Shaping a nanobody against an endospore appendage core domain

The target is a Legionellaceae protein annotated as containing an endospore appendages core domain. The binder is a nanobody, numbered sequentially along its chain rather than by an antibody scheme. Nothing here is measured: structures and binding effects alike are computational predictions.

Target sequence: MMKQLNILFLTISMLFTAHQAQAMNLDLAPKGDKVLTNNTMWTIHATCHIHASSAKKTIKIHGVKNNSQVNGKSLNAGQTTSMTVYAEKTVQVTAEPGAQVSIMNLSNEAVQAVCST

Starting nanobody: QVQLQESGGGLVQAGGSLRLSCAASGSTSRITTMGWYRQAPGKEREFVATIALNGSTTYADSVKGRFTISRDNAKNTVYLQMNSLKPEDTAVYYCAVGLGFWSVDRDDFDYWGQGTQVTVSS

Predicted starting complex, target first:
Amino acid sequence: MMKQLNILFLTISMLFTAHQAQAMNLDLAPKGDKVLTNNTMWTIHATCHIHASSAKKTIKIHGVKNNSQVNGKSLNAGQTTSMTVYAEKTVQVTAEPGAQVSIMNLSNEAVQAVCST
Amino acid sequence: QVQLQESGGGLVQAGGSLRLSCAASGSTSRITTMGWYRQAPGKEREFVATIALNGSTTYADSVKGRFTISRDNAKNTVYLQMNSLKPEDTAVYYCAVGLGFWSVDRDDFDYWGQGTQVTVSS
């Protein structure tokens, strides 16, 4: 019964309370990188919550395809930006259809992000 | 649930061409990413190509210029046109689809087909 109730809640509610814990997770290993792609036909507006230690860490973001924005700063193909992250930070992301970015953790500590639209 | 059915595999001589198809059925309205992977005997499964909902494509370096991925969204079908085939292209080819708005590298495929054999003889 609990499984059926959870499924019903997920399919009906605009806010899937169980599925809000299933927002996209981005785990950046020390010195690791990830490539993110907007797979849709529309612009994505996402809020990403950064979870990291209190020490300042540098994240490098490189635009690979199409156009994106990070906290309002444009990141077109070929452009790079850096940001300092620590503790609990929020980042606003806008990504055009098919936009692709490479995100690199330049630090020696893991950085986690949970992004939701 | 999504079910995937590959077709178009077979035996072909080096230098030849094949076109693979993969039709998705079931709960297909949320499919965003479609792609192809392959696995040769004794090797790990490797990425071949992906195509996003807006038509944006990504290819493995080993197939660039020879393979073309495409999709027909009305038919929920993804294609792989394979030209200038080499014996090294011999593998089982797998169709995959993802439901996420985002992909992280190539980790976001939710459903996989059973595979279709491609054999390229010299």
């Amino acid at each position: 019964m609990m499984k059926q109730l959870n499924i019903l809640f997920l399919t009906i509610s605009m806010l899937f309370t169980a599925h809000q814990a299933q927002a996209m997770n981005l785990d950046l290993a020390p010195k690791g990188d990830k490539v993110l792609t907007n797979n849709t036909m529309w612009t994505i507006h996402a809020t990403c919550h950064i979870h990291a230690s209190s020490a300042k860490k540098t994240i490098k973001i490189h635009g690979v395809k199409n156009n994106s924005q990070v906290n309002g700063k444009s990141l077109n193909a070929g452009q790079t930006t850096s940001m300092t992250v620590y503790a609990e930070k929020t980042v606003q992301v806008t990504a055009e259809p098919g936009a692709q970015v490479s995100i690199m953790n330049l630090s020696n500590e893991a950085v986690q992000a949970v992004c939701s639209t | 649930q999504v079910q995937l059915q590959e077709s178009g595999g077979g035996l072909v001589q080096a230098g030849g061409s094949l076109r693979l198809s993969c039709a998705a059925s079931g709960s297909t309205s949320r499919i965003t990413t479609m792609g192809w992977y392959r696995q040769a005997p004794g090797k790990e499964r490797e990425f071949v190509a992906t195509i996003a909902l807006n038509g944006s494509t990504t290819y493995a370096d080993s197939v660039k210029g020879r393979f073309t991925i495409s999709r027909d969204n009305a038919k929920n079908t993804v294609y792989l046109q394979m030209n200038s085939l080499k014996p090294e292209d011999t593998a089982v080819y797998y169709c995959a689809v993802g439901l996420g708005f985002w992909s992280v590298d190539r980790d976001d495929f939710d459903y996989w087909g059973q595979g279709t054999q491609v054999t390229v003889s010299s």

The site follows the target's strand from K34 to N38 into the loop from N39 to W42, with M24, I44, K65 and P97 nearby. The nanobody's CDR3 lies along the strand, and all its CDRs meet the loop. Each candidate is made from the working design, the best so far, and compared with it. Swapped residues are always the binder's, and the residues they touch are the target's.

In CDR2, L53 rests against T40 and M41 and pairs backbones with N39, while N54 touches M41 and P97. Should we expect L53→K with N54→R to boost binding? No, a decline is predicted, and the swaps are dropped. The model finds no reliable pose. Long, positive side chains may suit this uncharged patch poorly, though either swap could be responsible.

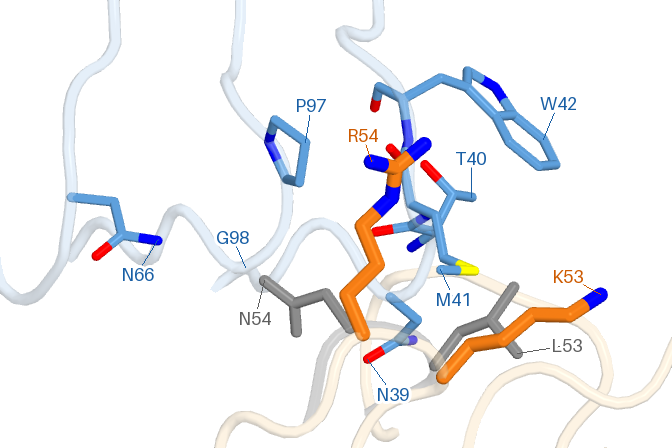
L53→K and N54→R laid onto the earlier pose near N39, M41 and P97, with old side chains gray, new ones orange and target residues blue. The close-ups each come from a single predicted structure, whose polar contacts are dashed; the discussion ignores those that don't recur across predictions.

W102, in CDR3, nestles among M24, L36, T37, I44 and A95. Does the nanobody attach better after W102→F? No, it is predicted to attach less well, so tryptophan stays. The pose becomes uncertain. Phenylalanine is aromatic too, but its smaller ring probably covers less of this hydrophobic surface.

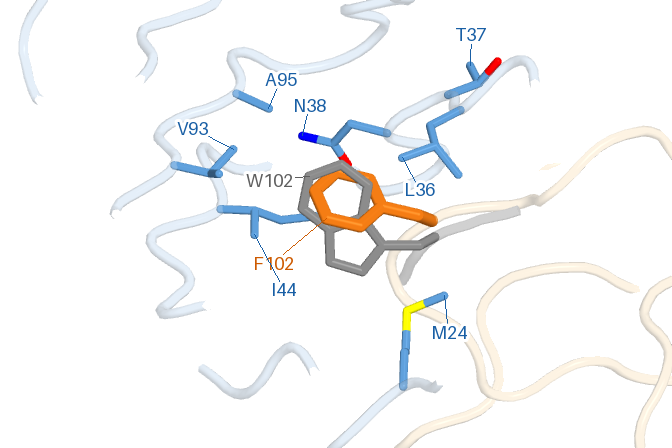
W102→F beside the target's M24, L36 and I44.

Nearby, V104 sits against M24, K34 and L36. Does V104→Y improve or worsen binding? It worsens predicted binding and is discarded. No dependable pose emerges, perhaps because a space that suits compact valine cannot take a large ring.

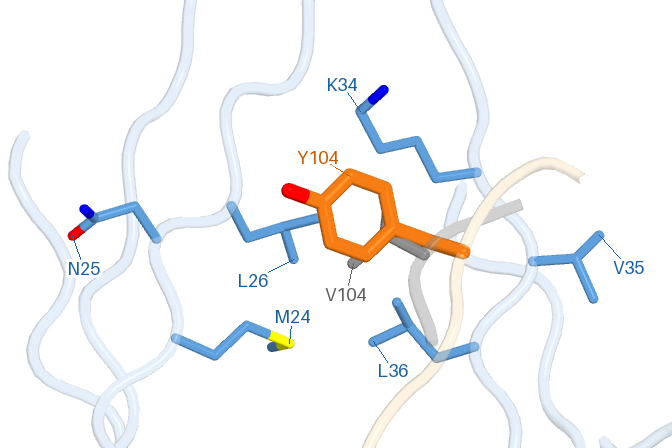
V104→Y beside the target's M24, K34 and L36.

L99, also in CDR3, has no consistent contact with the target. Is L99→S expected to enhance or reduce affinity? It is expected to enhance it, and S99 joins the working design. Serine only grazes Q22, but N54 gains hydrogen bonds to the backbone of N38 and T40. Meanwhile, contacts from T32 to N39, N54 to P97 and T58 to K65 disappear. These shifts do not clearly explain the gain, which may come indirectly through the shape of CDR3.

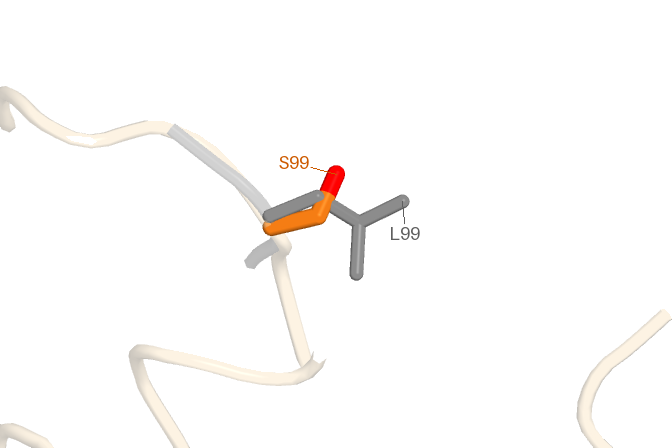
L99→S, with no target residue close enough to be drawn.

W102 now leans on M24 and I44, and its backbone hydrogen-bonds to N39. Does W102→F strengthen or weaken this version of the complex? The prediction is that it weakens it, and W102 is kept. Again the pose is doubtful. The same result in both backgrounds suggests that tryptophan's broad ring system matters.

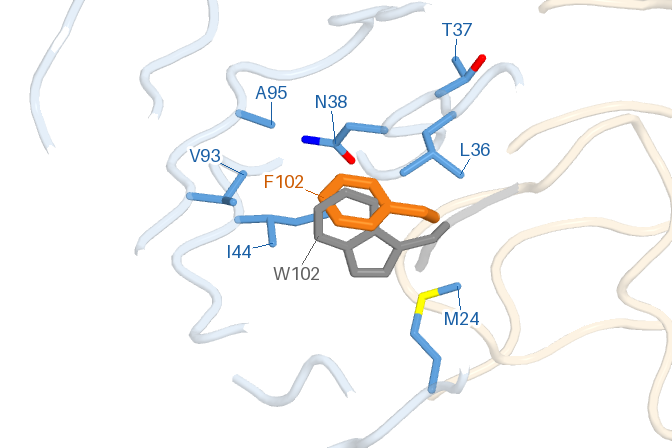
W102→F in the S99 design, near M24, L36 and I44.

Along CDR3, S99 brushes Q22, F101 lies against Q22, T40 and W42, W102 covers M24 and I44, and S103 pairs backbones with T37. Should S99→T, F101→D, W102→A and S103→I together leave binding intact or change it? They change predicted binding greatly for the worse and are rejected. No credible pose remains. Stripping away the aromatic rings is a likely cause, though no swap is isolated.

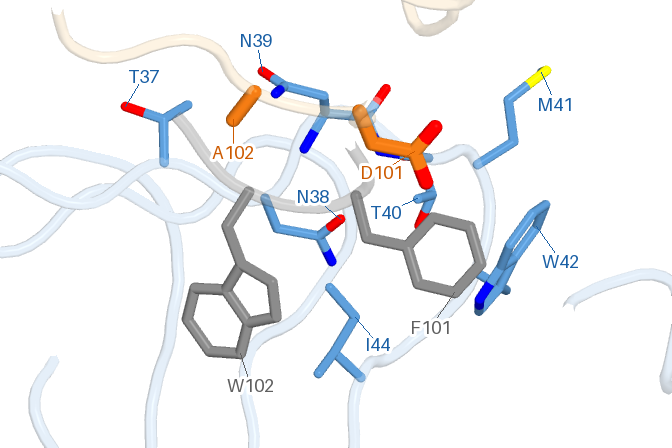
F101→D and W102→A laid onto the earlier pose near T40, W42 and I44.

Back in CDR2, A52 touches N39, and N54 bonds to the backbone of N38 and T40. Should we expect A52→R with N54→S to boost binding? Yes, a large boost is predicted, and both swaps are carried forward. R52 lies across T37 and N39 and hydrogen-bonds to N39, while S54 pairs backbones with N39. T33 trades its hydrogen bond to N39 for packing. Arginine's reach and serine's small size may fit the loop more snugly, but this candidate cannot divide the credit.

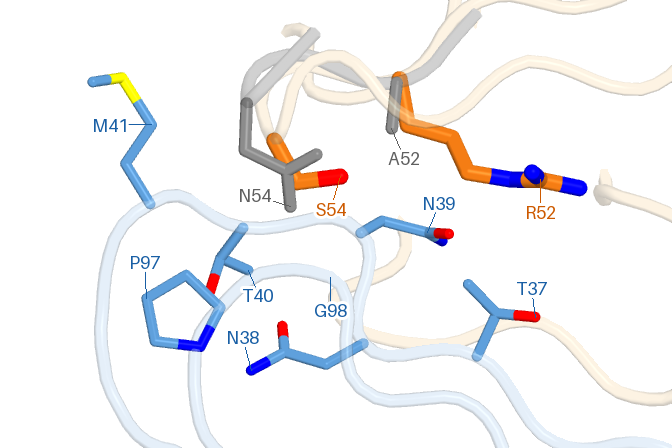
A52→R and N54→S around the target's T37, N39 and P97.

S54 has that backbone link to N39, and V104 touches M24 and K34. Does the nanobody attach better after S54→Y and V104→H? No, it is predicted to attach far less well, and neither swap stays. The model cannot place it with confidence. Each swap replaces a small side chain with a ring, so crowding is plausible.

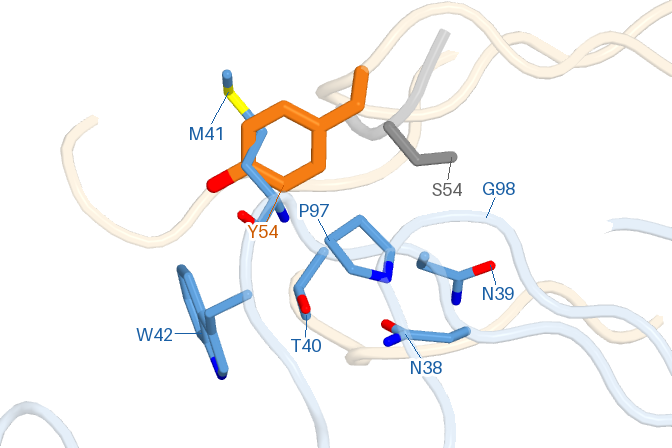
S54→Y laid onto the earlier pose near N39, M41 and P97.

T32, in CDR1, skims N39 and T40, and D107 skims N39. S54 bonds to N39, while D105 forms a salt bridge with K34 and bonds to the backbone of V35. Do T32→Y, S54→H, D105→S and D107→N improve or worsen binding? They worsen it sharply in the prediction and are set aside. Y32 gains packing against N39, T40 and W42, but H54 exchanges the N39 bond for contact with G98, and N107 has no steady contact. S105 keeps the V35 bonds without the salt bridge. The lost polar interactions may outweigh the added packing.

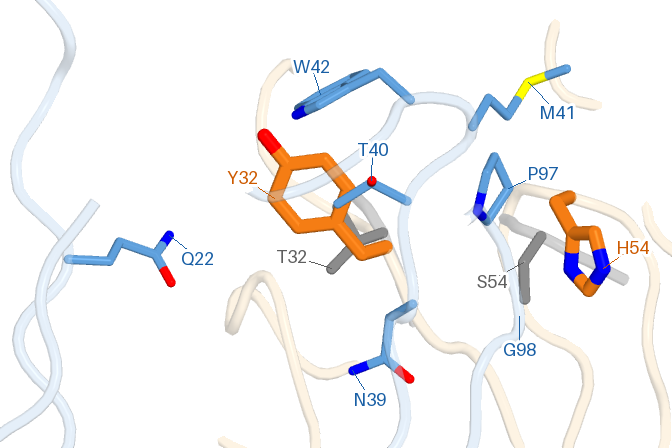
T32→Y and S54→H near the target's N39, W42 and G98.

W102 currently spans M24, I44 and C115 to T117, while S103 bonds to T37 and N39. Is W102→S with S103→D expected to enhance or reduce affinity? A large reduction is expected, so the working design stands. With no trustworthy pose to inspect, the likeliest explanation is the missing tryptophan surface, perhaps compounded by a charge pressed against the strand.

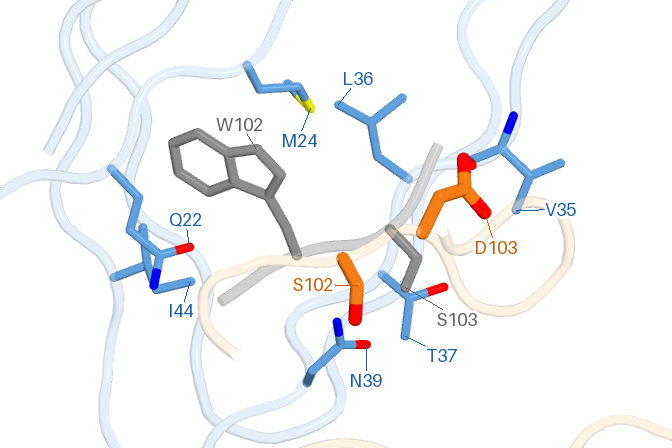
W102→S and S103→D laid onto the earlier pose near M24, T37 and I44.

L53 lies against T40 and M41. Lighter contacts run from R30 to T17, from T32 to N39 and T40, and from S56 to T37 and K65. Do R30→T, T32→I, L53→D and S56→E strengthen or weaken the complex? They are predicted to weaken it greatly and are abandoned. The pose is unresolved. Aspartate beside the greasy M41 is one suspect, echoing the earlier lysine, but neither is tested alone.

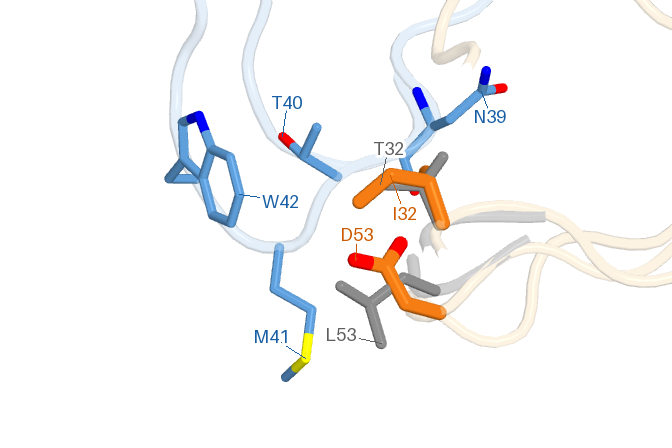
L53→D and T32→I laid onto the earlier pose near N39, T40 and M41.

V104 rests on M24 and K34, while T32 and D107 just reach N39 and T57 just reaches K65. Should T32→S, T57→I, V104→E and D107→S leave binding intact or change it? The modelled change is much for the worse, and none is retained. No convincing pose appears. Glutamate might seem a partner for K34, but it would also put a charge against M24, which may be costly.

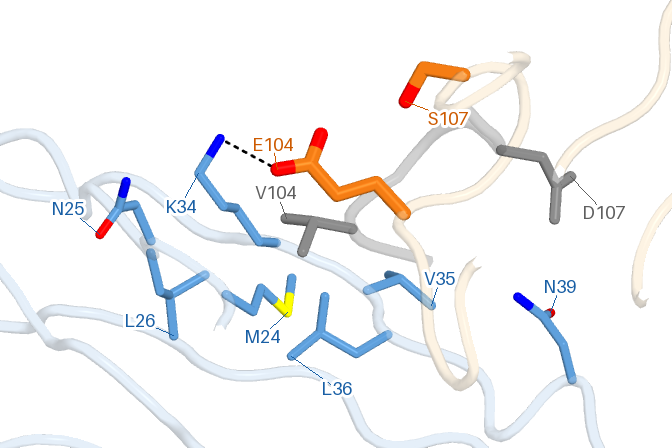
V104→E and D107→S near the target's M24, K34 and N39.

S54 still bonds to N39, and W102 still covers M24 and I44. Should we expect S54→Q with W102→D to boost binding? No, a steep decline is predicted, and both are dropped. The nanobody's placement is uncertain. A small acid is presumably a poor substitute for tryptophan on a hydrophobic patch, and glutamine's effect cannot be separated from it.

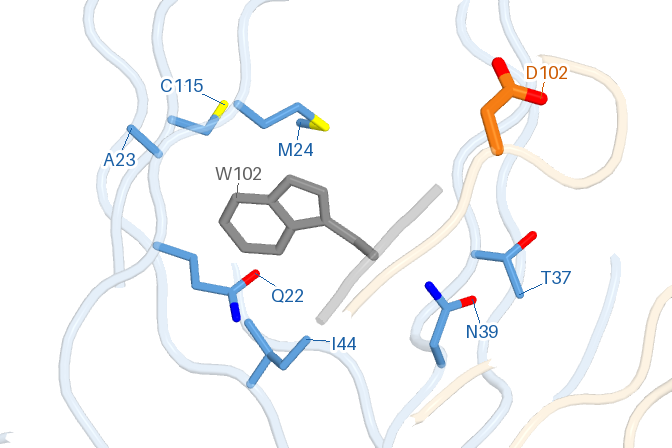
W102→D laid onto the earlier pose near Q22, M24 and I44.

R52 lies across T37 and N39, and both it and S54 hydrogen-bond to N39. Does the nanobody attach better after R52→N and S54→Y? No, predicted attachment is far poorer, so R52 and S54 remain. No pose is well supported. Asparagine may lack arginine's reach, and tyrosine may crowd the loop.

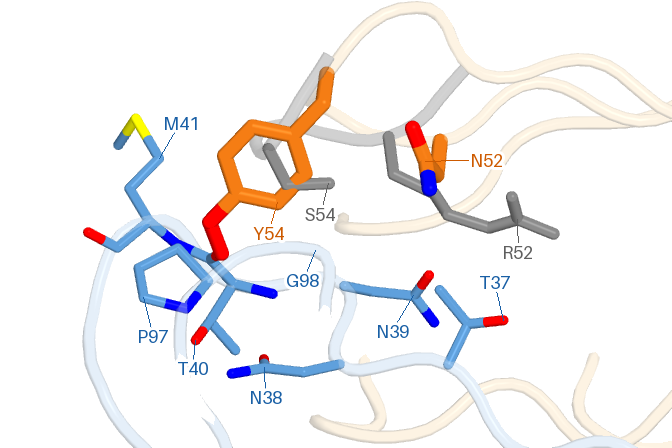
R52→N and S54→Y near the target's T37, N39 and P97.

F101 lies against Q22, T40 and W42, with backbone bonds to Q22 and N39. Does F101→Y improve or worsen binding? Neither: it looks neutral in the prediction and is not adopted. Tyrosine keeps those contacts and adds a hydrogen bond to the backbone of Q20. The shared ring probably does the work, while the new bond may merely replace one with water.

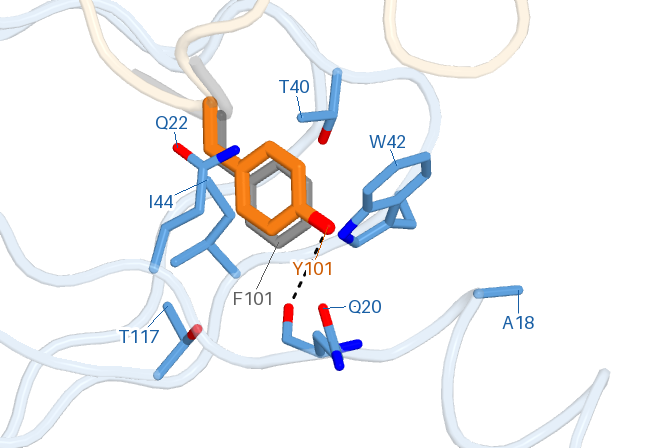
F101→Y near the target's Q20, Q22 and W42.

L53 touches T40 and M41, T58 has no lasting contact, G100 bonds to N39 through its backbone, and F101 lies against Q22, T40 and W42. Are L53→A, T58→D, G100→R and F101→Y together expected to enhance or reduce affinity? They are expected to enhance it, and all enter the working design.

D58 forms a salt bridge with K65 and a hydrogen bond to Q100. R100 keeps the backbone bond, and Y101 also reaches H19. A53 retains only M41, and S54 gives up N39 for P97. T32 settles against N39, while R52 now sits near the like-charged K65. The new salt bridge is an appealing explanation, since F101→Y alone looked neutral, but it is not isolated.

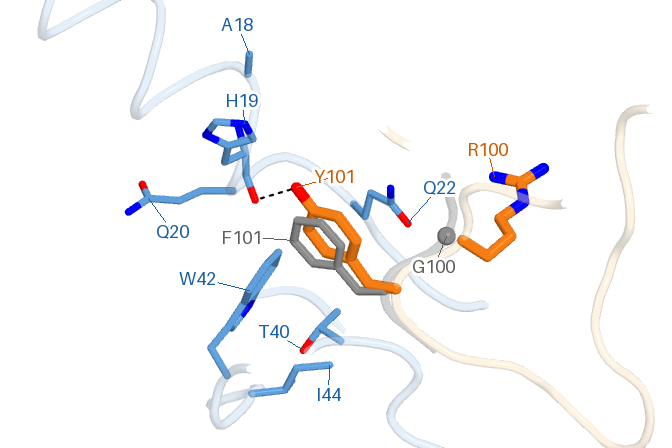
G100→R and F101→Y near the target's H19, Q22 and W42.

R52 thus grips T37 and N39 while sitting close to another positive charge. Does R52→A strengthen or weaken the complex? It is predicted to weaken it greatly, so arginine stays. Alanine touches only N39, without the hydrogen bond. D58 also loses its bridge to K65, although Y101 gains a bond to the backbone of Q20. This single swap suggests that arginine's contacts outweigh any repulsion and may help hold CDR2 in place.

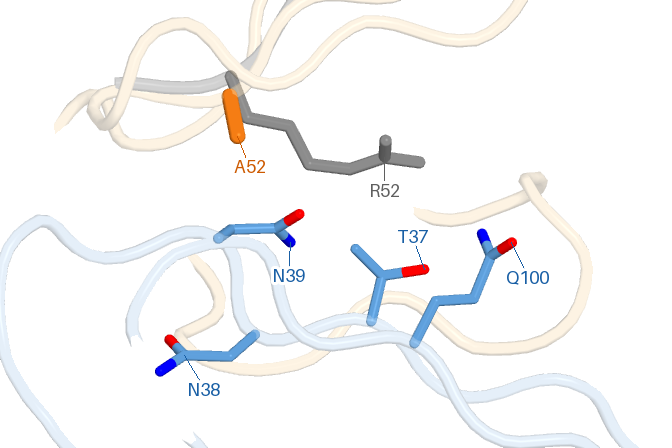
R52→A near the target's T37, N38 and N39.

The best design overall carries A52→R, L53→A, N54→S, T58→D, L99→S, G100→R and F101→Y. It is predicted to bind far better than the starting nanobody, with a confidently modelled interface.

Final nanobody: QVQLQESGGGLVQAGGSLRLSCAASGSTSRITTMGWYRQAPGKEREFVATIRASGSTDYADSVKGRFTISRDNAKNTVYLQMNSLKPEDTAVYYCAVGSRYWSVDRDDFDYWGQGTQVTVSS

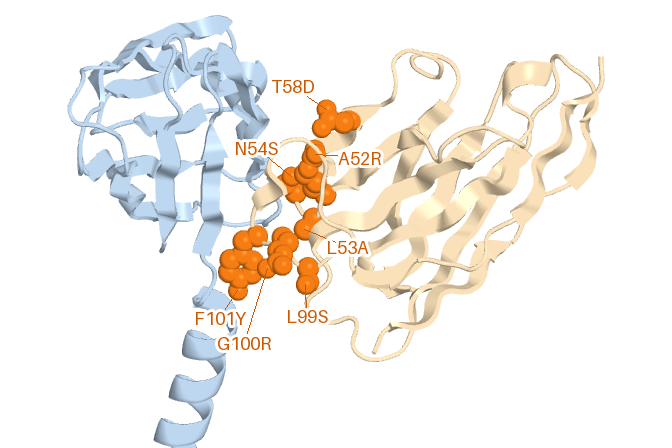
The final complex, with the target pale blue, the binder pale orange and side chains that differ from the start as orange spheres.

The predictions favor a CDR3 that pairs its backbone with the target's V35, T37 and N39. They favor phenylalanine or tyrosine at binder position 101 against T40 and W42, tryptophan at 102 against M24 and I44, and compact valine at 104. Serine is preferred to leucine at 99, and arginine at 52 has direct support as a partner for T37 and N39. Acids at 105 and 58 facing the target's K34 and K65, and small residues at 53 and 54, also fit the predictions, though that evidence comes from combined swaps.

The clearest things to avoid are shrinking W102, removing R52 and putting a large ring at 104. Less certainly, the predictions disfavor charges at 53 or 104 and bulky side chains at 54.